# Substitutions in a minibinder against a Ralstonia single-stranded DNA-binding protein

The target is a single-stranded DNA-binding protein from Ralstonia.

Target sequence: MIDVLIAGTVSNEPRERLGDDGRPRARVNLTALDGSGKVQLISCTSGNPEARRALTRLHVGDSVAISGRATLHVYQRREDATRAAILRVSVNRVLTQRGDDDFDDFE

Starting minibinder: SMKKLKVELIMNPKYKASLKRLLDMFRKNHVNVKAEFVEGKELIEKINLKAKTQETKDLLKEFFQLFGRLVGAKVNIES

This is the structural model for those sequences.
């Protein structure tokens, strides 16, 4: 199990897709700085319905923190036959300035 | 209407930069963050946060608990 806490920027518009189990899942990419200061692409998929709702509200350029479980996916690029890796995150929680602030401030 | 949170972390100083990045991300998401520290063999951080909503406050607690688990810090949270 790889637990992660990632601070990043939304790099594409969220999309909903059906997972293999027939349940809707949100997908979105983030960019984040790694330990060496290089920008990395993070592929996020909602890990639960609350995360799905939070991810689908995001827009490109939003700052976000996520918690979740990661897997490393290694693949060969078609363009130059080199190996690449992408961090895939099943998202548990999302902290963002977007979302439910309007619903929680009645007082 | 601001929700206040006080967090004390007792941690290895080698994770100070990682904590700073987390706190900076909270600031980018409209969380007011004031932190002070004492550095010796261990780093003691005392962090006062103000968030707009109870939902954000609860998320902050979860993120600090996760941070503590990831870096082996002791985490004390007052709300």
């Amino acid at each position: 199990m790889i637990d992660v806490l990632i601070a990043g920027t939304v790099s594409n518009e969220p999309r909903e897709r059906l997972g293999d189990d027939g349940r809707p899942r949100a997908r979105v990419n983030l960019t984040a700085l790694d330990g060496s200061g290089k920008v990395q692409l993070i592929s996020c998929t909602s890990g639960n319905p609350e995360a799905r709702r939070a991810l689908t509200r995001l827009h490109v350029g939003d700052s976000v923190a996520i918690s979740g479980r990661a897997t490393l996916h290694v693949y060969q690029r078609r363009e130059d036959a080199t190996r690449a890796a992408i961090l895939r995150v099943s998202v548990n929680r999302v902290l963002t300035q977007r979302g439910d602030d309007d619903f929680d401030d009645f007082e | 209407s601001m929700k206040k949170l006080k967090v004390e972390l007792i941690m290895n100083p080698k994770y100070k930069a990682s904590l700073k990045r987390l706190l900076d991300m909270f600031r980018k998401n409209h969380v007011n963050v004031k932190a002070e520290f004492v550095e010796g063999k261990e780093l003691i951080e005392k962090i006062n946060l103000k968030a707009k909503t109870q939902e954000t406050k609860d998320l902050l607690k979860e993120f600090f608990q996760l941070f503590g688990r990831l870096v082996g810090a002791k985490v004390n949270i007052e709300s």

All structures and binding effects described here are computed predictions rather than measurements.

## Round 1: His30Gly

The starting design is our first reference. Its loop residue His30, which rests against target Gln97 and hydrogen-bonds to it, becomes glycine.

The substitution is predicted to improve binding and is carried forward. Gly30 only grazes target Gln97, while neighbouring binder Asn29 loses its hydrogen bond to that residue's backbone and meets target Val64. Glycine's flexibility may let the end of helix 1 settle more comfortably.

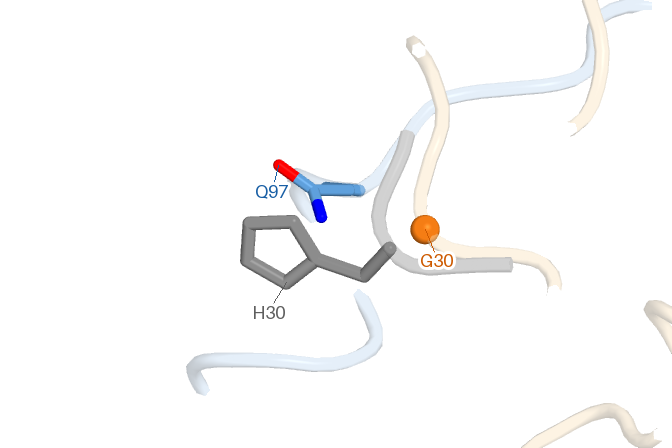
His30Gly beside target Gln97, with the old side chain in gray, the new residue in orange and target residues in blue. The close-ups each come from a single predicted structure, whose polar contacts are dashed; only those that persist from model to model count as bonds in the text.

## Round 2: Phe63Arg

Arginine replaces Phe63 on binder helix 2, whose ring lies across target Leu5, Ala65, Ile66, Ser67, Arg93 and Leu95.

This is predicted to impair binding severely, so the reference stands. The variant cannot be placed reliably on the target. Probably the largely nonpolar patch cannot compensate for burying a charge, especially beside target Arg93.

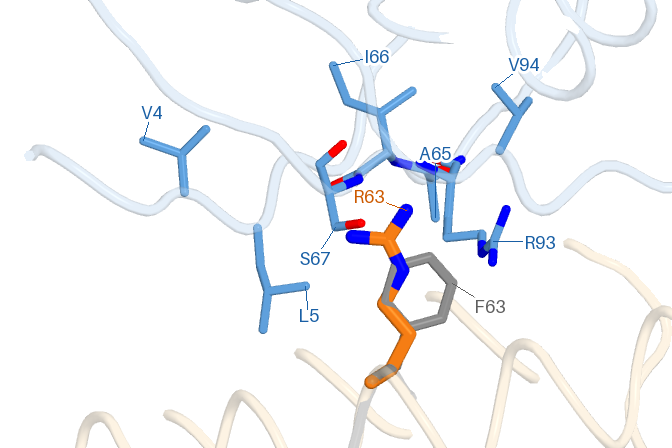
Phe63Arg, with the variant laid onto the earlier pose, among target residues including Leu5, Ala65, Ser67 and Arg93.

## Round 3: Leu59Tyr

One turn earlier on helix 2, binder Leu59 leans on target Arg93. Here it becomes tyrosine.

Binding is predicted to be greatly impaired, and leucine stays. No dependable arrangement of the complex emerges, but a long, rigid ring with a polar tip plausibly fits poorly where a compact aliphatic group sat.

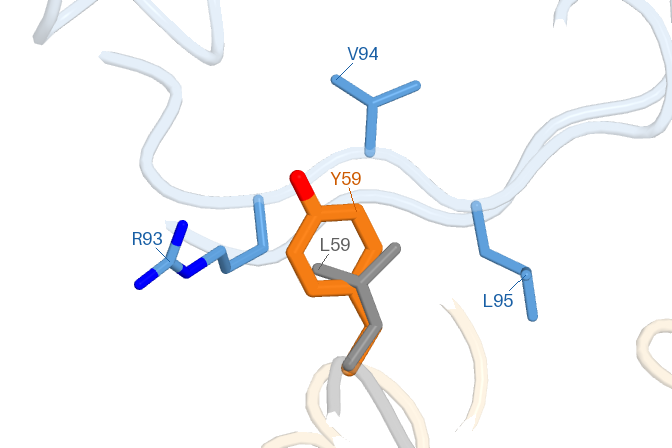
Leu59Tyr with target Arg93, Val94 and Leu95.

## Round 4: Asn29Tyr

Tyrosine takes the place of binder Asn29, which in the reference hydrogen-bonds to target Ser63 and the Val64 backbone and touches Val64, Leu95 and Thr96.

The change is predicted to impair binding and is dropped. The variant's position on the target is uncertain. A short amide can satisfy backbone groups at close range, which a bulky ring probably cannot reproduce.

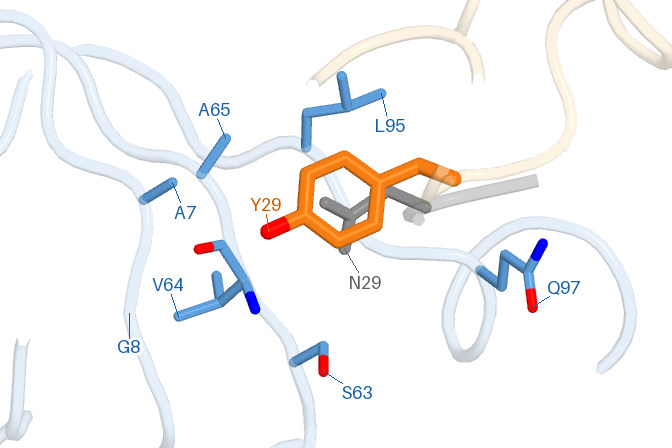
Asn29Tyr among target residues including Ser63, Val64, Leu95 and Gln97.

## Round 5: Leu60Pro

Binder Leu60, on helix 2 and only brushing target Leu95, becomes proline.

Proline is predicted to impair binding strongly, leaving the reference unchanged. There is no trustworthy bound model to inspect. Proline lacks the backbone NH that a helix needs, and losing leucine may also disturb nonpolar packing around the helix.

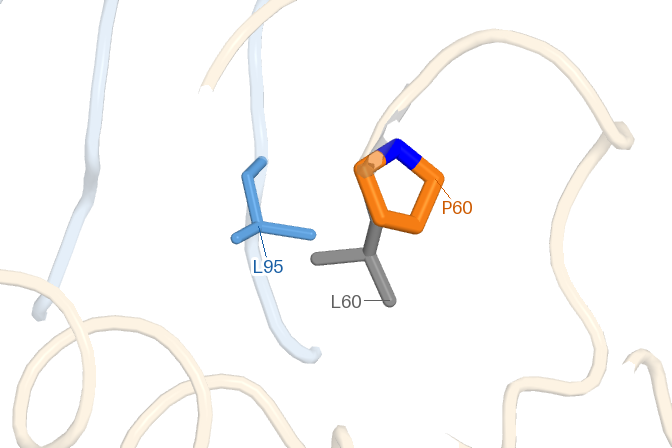
Leu60Pro beside target Leu95.

## Round 6: Glu45Ala

Alanine replaces Glu45, which sits on binder strand 3 and has no lasting contact with the target.

This substitution is predicted to improve binding greatly, and the variant becomes the reference. Ala45 does not engage the target either. Elsewhere, binder Leu22 gains contact with target Leu5, and binder Met25 with target Gly8 and Ser63, while binder Asn29, Leu66 and Leu70 give up some packing. An indirect effect on the fold is possible, but the contacts do not explain so large a gain.

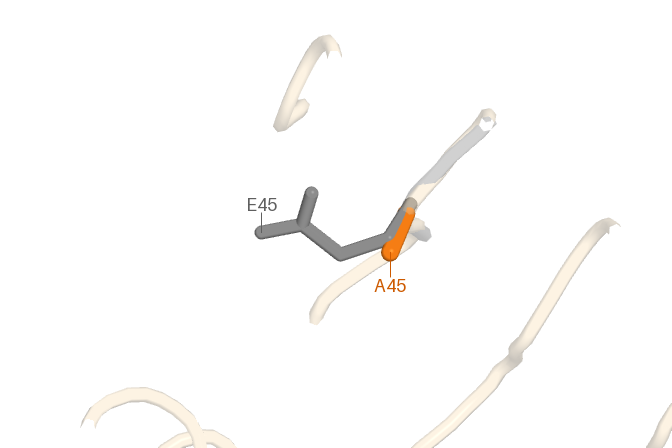
Glu45Ala, with the old binder laid onto the new pose and no target residue near enough to draw.

## Round 7: Asn29Lys

Binder Asn29 now hydrogen-bonds to the backbone of target Ser63 and Gln97 and lies against Leu95 and Thr96. It is changed to lysine.

Predicted binding is badly impaired, and asparagine is retained. The complex has no well-defined geometry. Like tyrosine, lysine is longer than asparagine and lacks its amide, suggesting that this site needs a particular reach and hydrogen-bonding pattern.

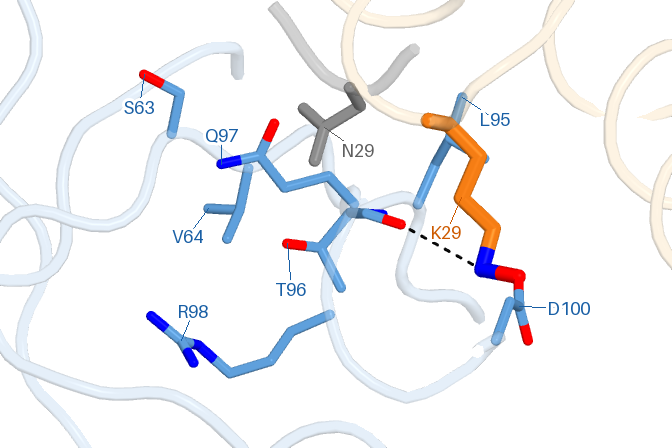
Asn29Lys among target residues including Ser63, Leu95, Thr96 and Gln97.

## Round 8: Gln54Glu and Arg69Lys

Two residues on binder helix 2 change together. Gln54 has no persistent target contact, and Arg69 just reaches target Asp3.

The pair is predicted to impair binding, and neither is kept. Glu54 stays off the target, although Lys69 forms a salt bridge with target Asp3. The contacts do not account for the loss, and neither substitution can be blamed individually.

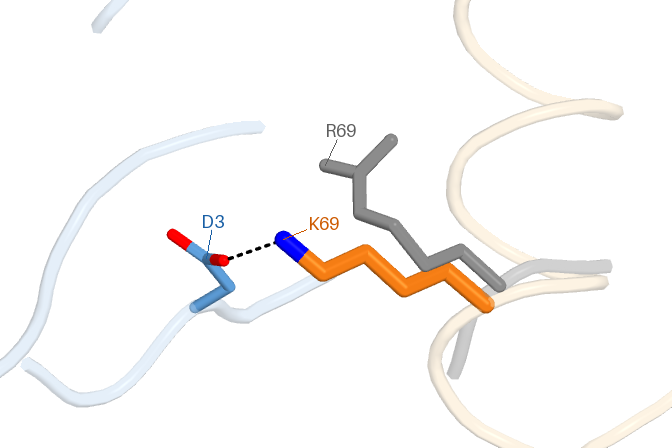
Arg69Lys beside target Asp3.

## Round 9: Leu59Gln

Glutamine replaces binder Leu59, currently nestled against target Arg93 and Leu95.

The substitution is predicted to impair binding sharply and is discarded. Gln59 hydrogen-bonds to the backbone of target Val94, but leucine's packing disappears, as do the helix 1 contacts gained in round 6. Taken with tyrosine, this suggests that the site prefers a medium-sized, wholly nonpolar side chain.

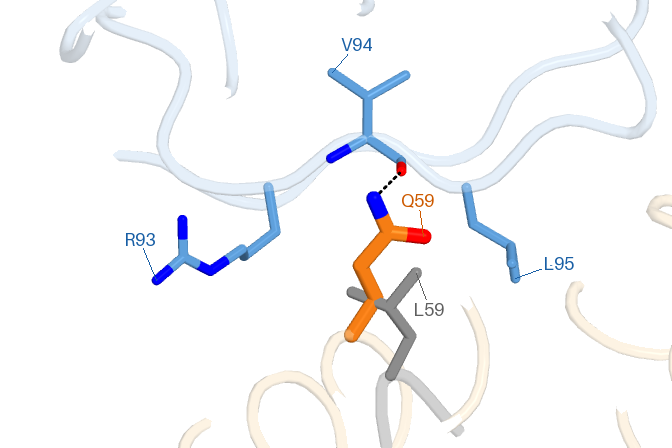
Leu59Gln with target Arg93, Val94 and Leu95.

## Round 10: Leu60His

Binder Leu60, which in this reference rests on target Leu95, becomes histidine.

Histidine is predicted to impair binding heavily, so leucine remains. His60 scarcely reaches target Leu95. Binder Met25 also loses contact with target Gly8 and Ser63, and binder Asn29 loses its bond to the target Ser63 backbone. Since proline also does poorly, leucine's nonpolar bulk may help hold both helices in position.

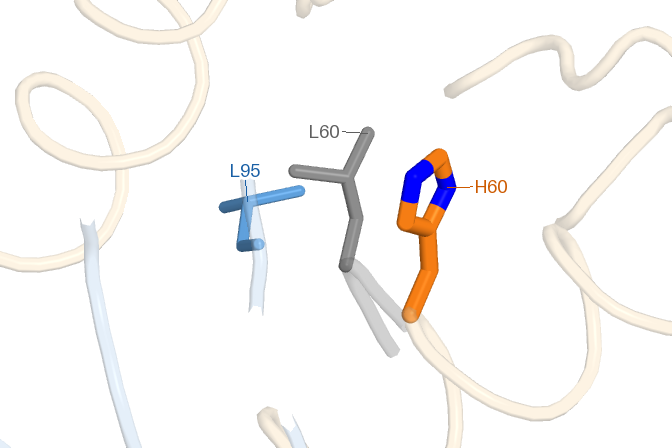
Leu60His beside target Leu95.

## Round 11: Phe63Asn

Asparagine replaces binder Phe63, which still spans the target strands carrying Leu5, Ala65 to Ser67, and Arg93 and Leu95.

Binding is predicted to be severely impaired, and the reference holds. As with arginine, no convincing bound arrangement appears. A small neutral residue and a long charged one both fare badly, which points to the lost hydrophobic ring as the common cause.

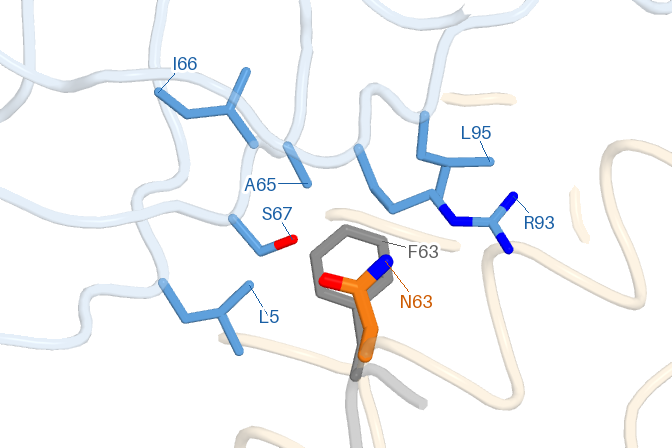
Phe63Asn with target Leu5, Ala65, Ile66, Ser67, Arg93 and Leu95.

## Round 12: Glu55Lys

Glu55, on binder helix 2, has no regular partner on the target. Lysine reverses its charge.

The reversal is predicted to improve binding and joins the reference. Lys55 forms a salt bridge with Glu50 on a target helix. The likely benefit is an added attraction, in place of a possible repulsion, that leaves the central packing intact.

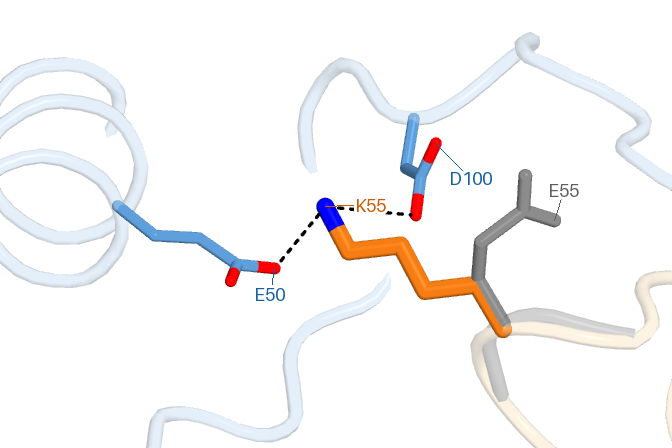
Glu55Lys with target Glu50 and Asp100.

## Round 13: Met25Val and Glu62Trp

Valine replaces Met25 on binder helix 1, which covers target Ala7, Gly8, Ser63, Val64 and Ala65. Tryptophan replaces Glu62 on binder helix 2, which lies along target Arg93 and forms a salt bridge with it.

Together they are predicted to improve binding, and both are carried forward. Val25 keeps target Ala7, Val64 and Ala65, while Trp62 rests on target Arg93 and hydrogen-bonds to Ser67. Binder Asn29, Leu59 and Leu70 gain packing against target Gln97, Val94 and Leu5, respectively. A shorter residue may let helix 1 sit closer, and an indole offers arginine a broad face, but their contributions cannot be separated.

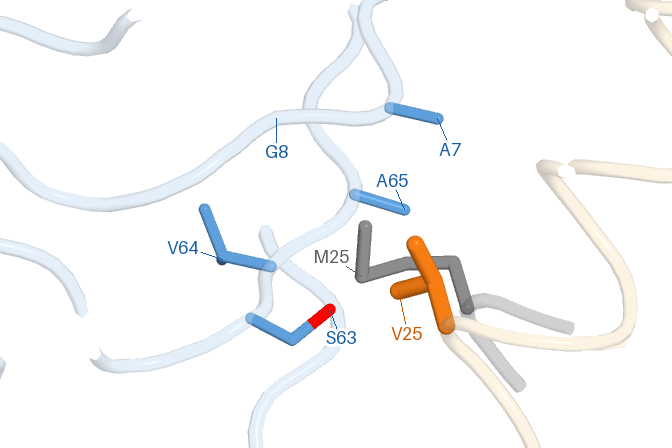
Met25Val with target Ala7, Gly8, Ser63, Val64 and Ala65.

## Round 14: Arg21Gly

Arg21 on binder helix 1, which leans against target Leu33, becomes glycine.

Predicted binding is essentially unchanged, and the reference keeps arginine. Gly21 only skims target Ala7, while binder Val25 picks up target Ser63. The contact with target Leu33 appears either minor or easily compensated.

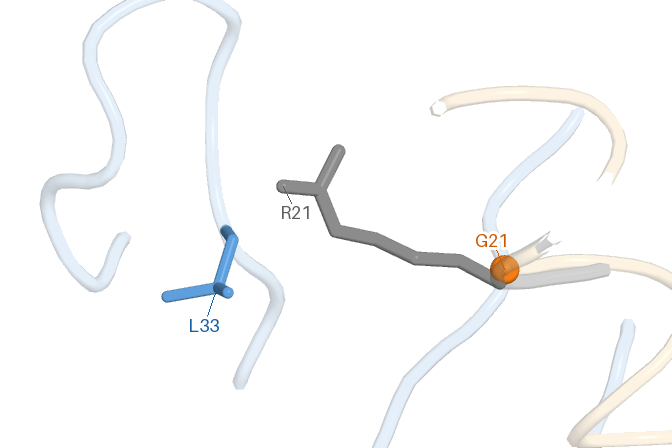
Arg21Gly beside target Leu33.

## Round 15: Ile44Arg and Trp62Glu

Ile44, on binder strand 3 with no sustained target contact, becomes arginine. Binder Trp62, which engages target Ser67 and Arg93, returns to glutamate.

The combination is predicted to leave binding about the same and is not adopted. Arg44 finds no steady partner, Glu62 restores the salt bridge to target Arg93, and binder Leu59 loses target Val94. Ion pairing and aromatic packing may serve similarly here, though the second substitution could mask a difference.

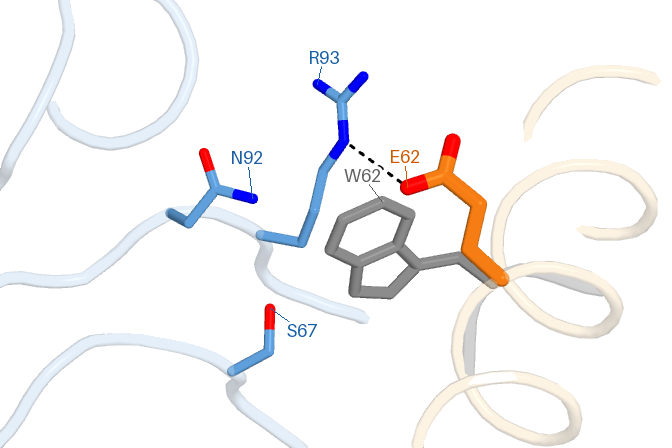
Trp62Glu with target Ser67, Asn92 and Arg93.

## Round 16: Leu70Gln

Glutamine replaces Leu70 on binder helix 2, which lies over target Asp3, Val4 and Leu5.

Little change in binding is predicted, and the reference stays. Gln70 hydrogen-bonds to the backbone of target Asp3, while binder Arg69 loses its salt bridge to that residue. This position is probably exposed enough to exchange packing for a polar contact at little cost.

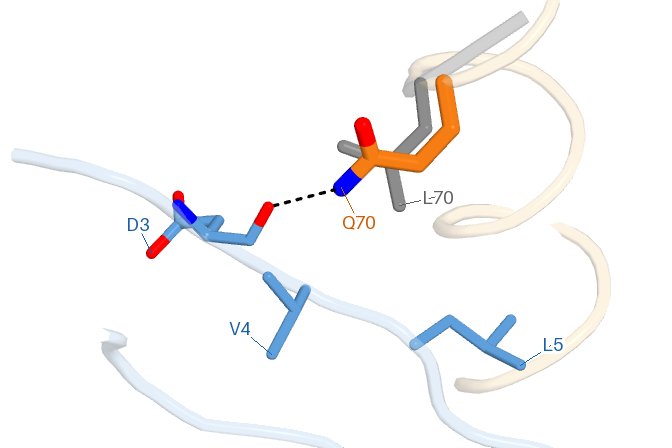
Leu70Gln with target Asp3, Val4 and Leu5.

## The final design and what the predictions favor

The best design of the series is the round 13 variant, carrying Met25Val, His30Gly, Glu45Ala, Glu55Lys and Glu62Trp. Together these are predicted to improve binding greatly over the start, and the interface is modelled with confidence.

Final sequence: SMKKLKVELIMNPKYKASLKRLLDVFRKNGVNVKAEFVEGKELIAKINLKAKTQKTKDLLKWFFQLFGRLVGAKVNIES

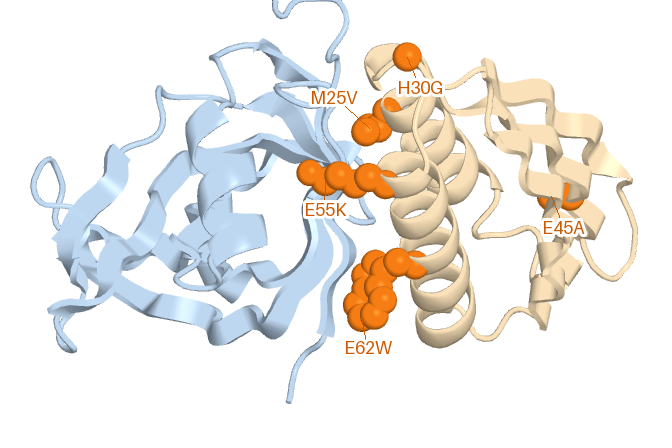
The final complex, with the target in pale blue, the binder in pale orange and side chains that differ from the start as orange spheres.

The predictions favor two binder helices presenting a nonpolar face to the target strands around Leu5, Ala65 and Leu95. On the binder, Phe63 sits at the centre beside Leu59 and Leu60, with further packing from Leu22, Val25, Phe26 and Leu66. Position 29 favors asparagine's short amide, which reaches the target backbone, and glycine is preferred to histidine just after it.

Around that core, lysine at binder position 55 complements target Glu50, and either tryptophan or glutamate at binder position 62 can engage target Arg93. Alanine is strongly favored over glutamate at binder position 45, for reasons the contacts leave open, while positions 21 and 70 tolerate the substitutions tried.

The changes to avoid in the binder, by these predictions, are polar or charged residues at 63, tyrosine or glutamine at 59, proline or histidine at 60, and longer side chains at 29. In the nonpolar centre, a new hydrogen bond is unlikely to repay lost packing.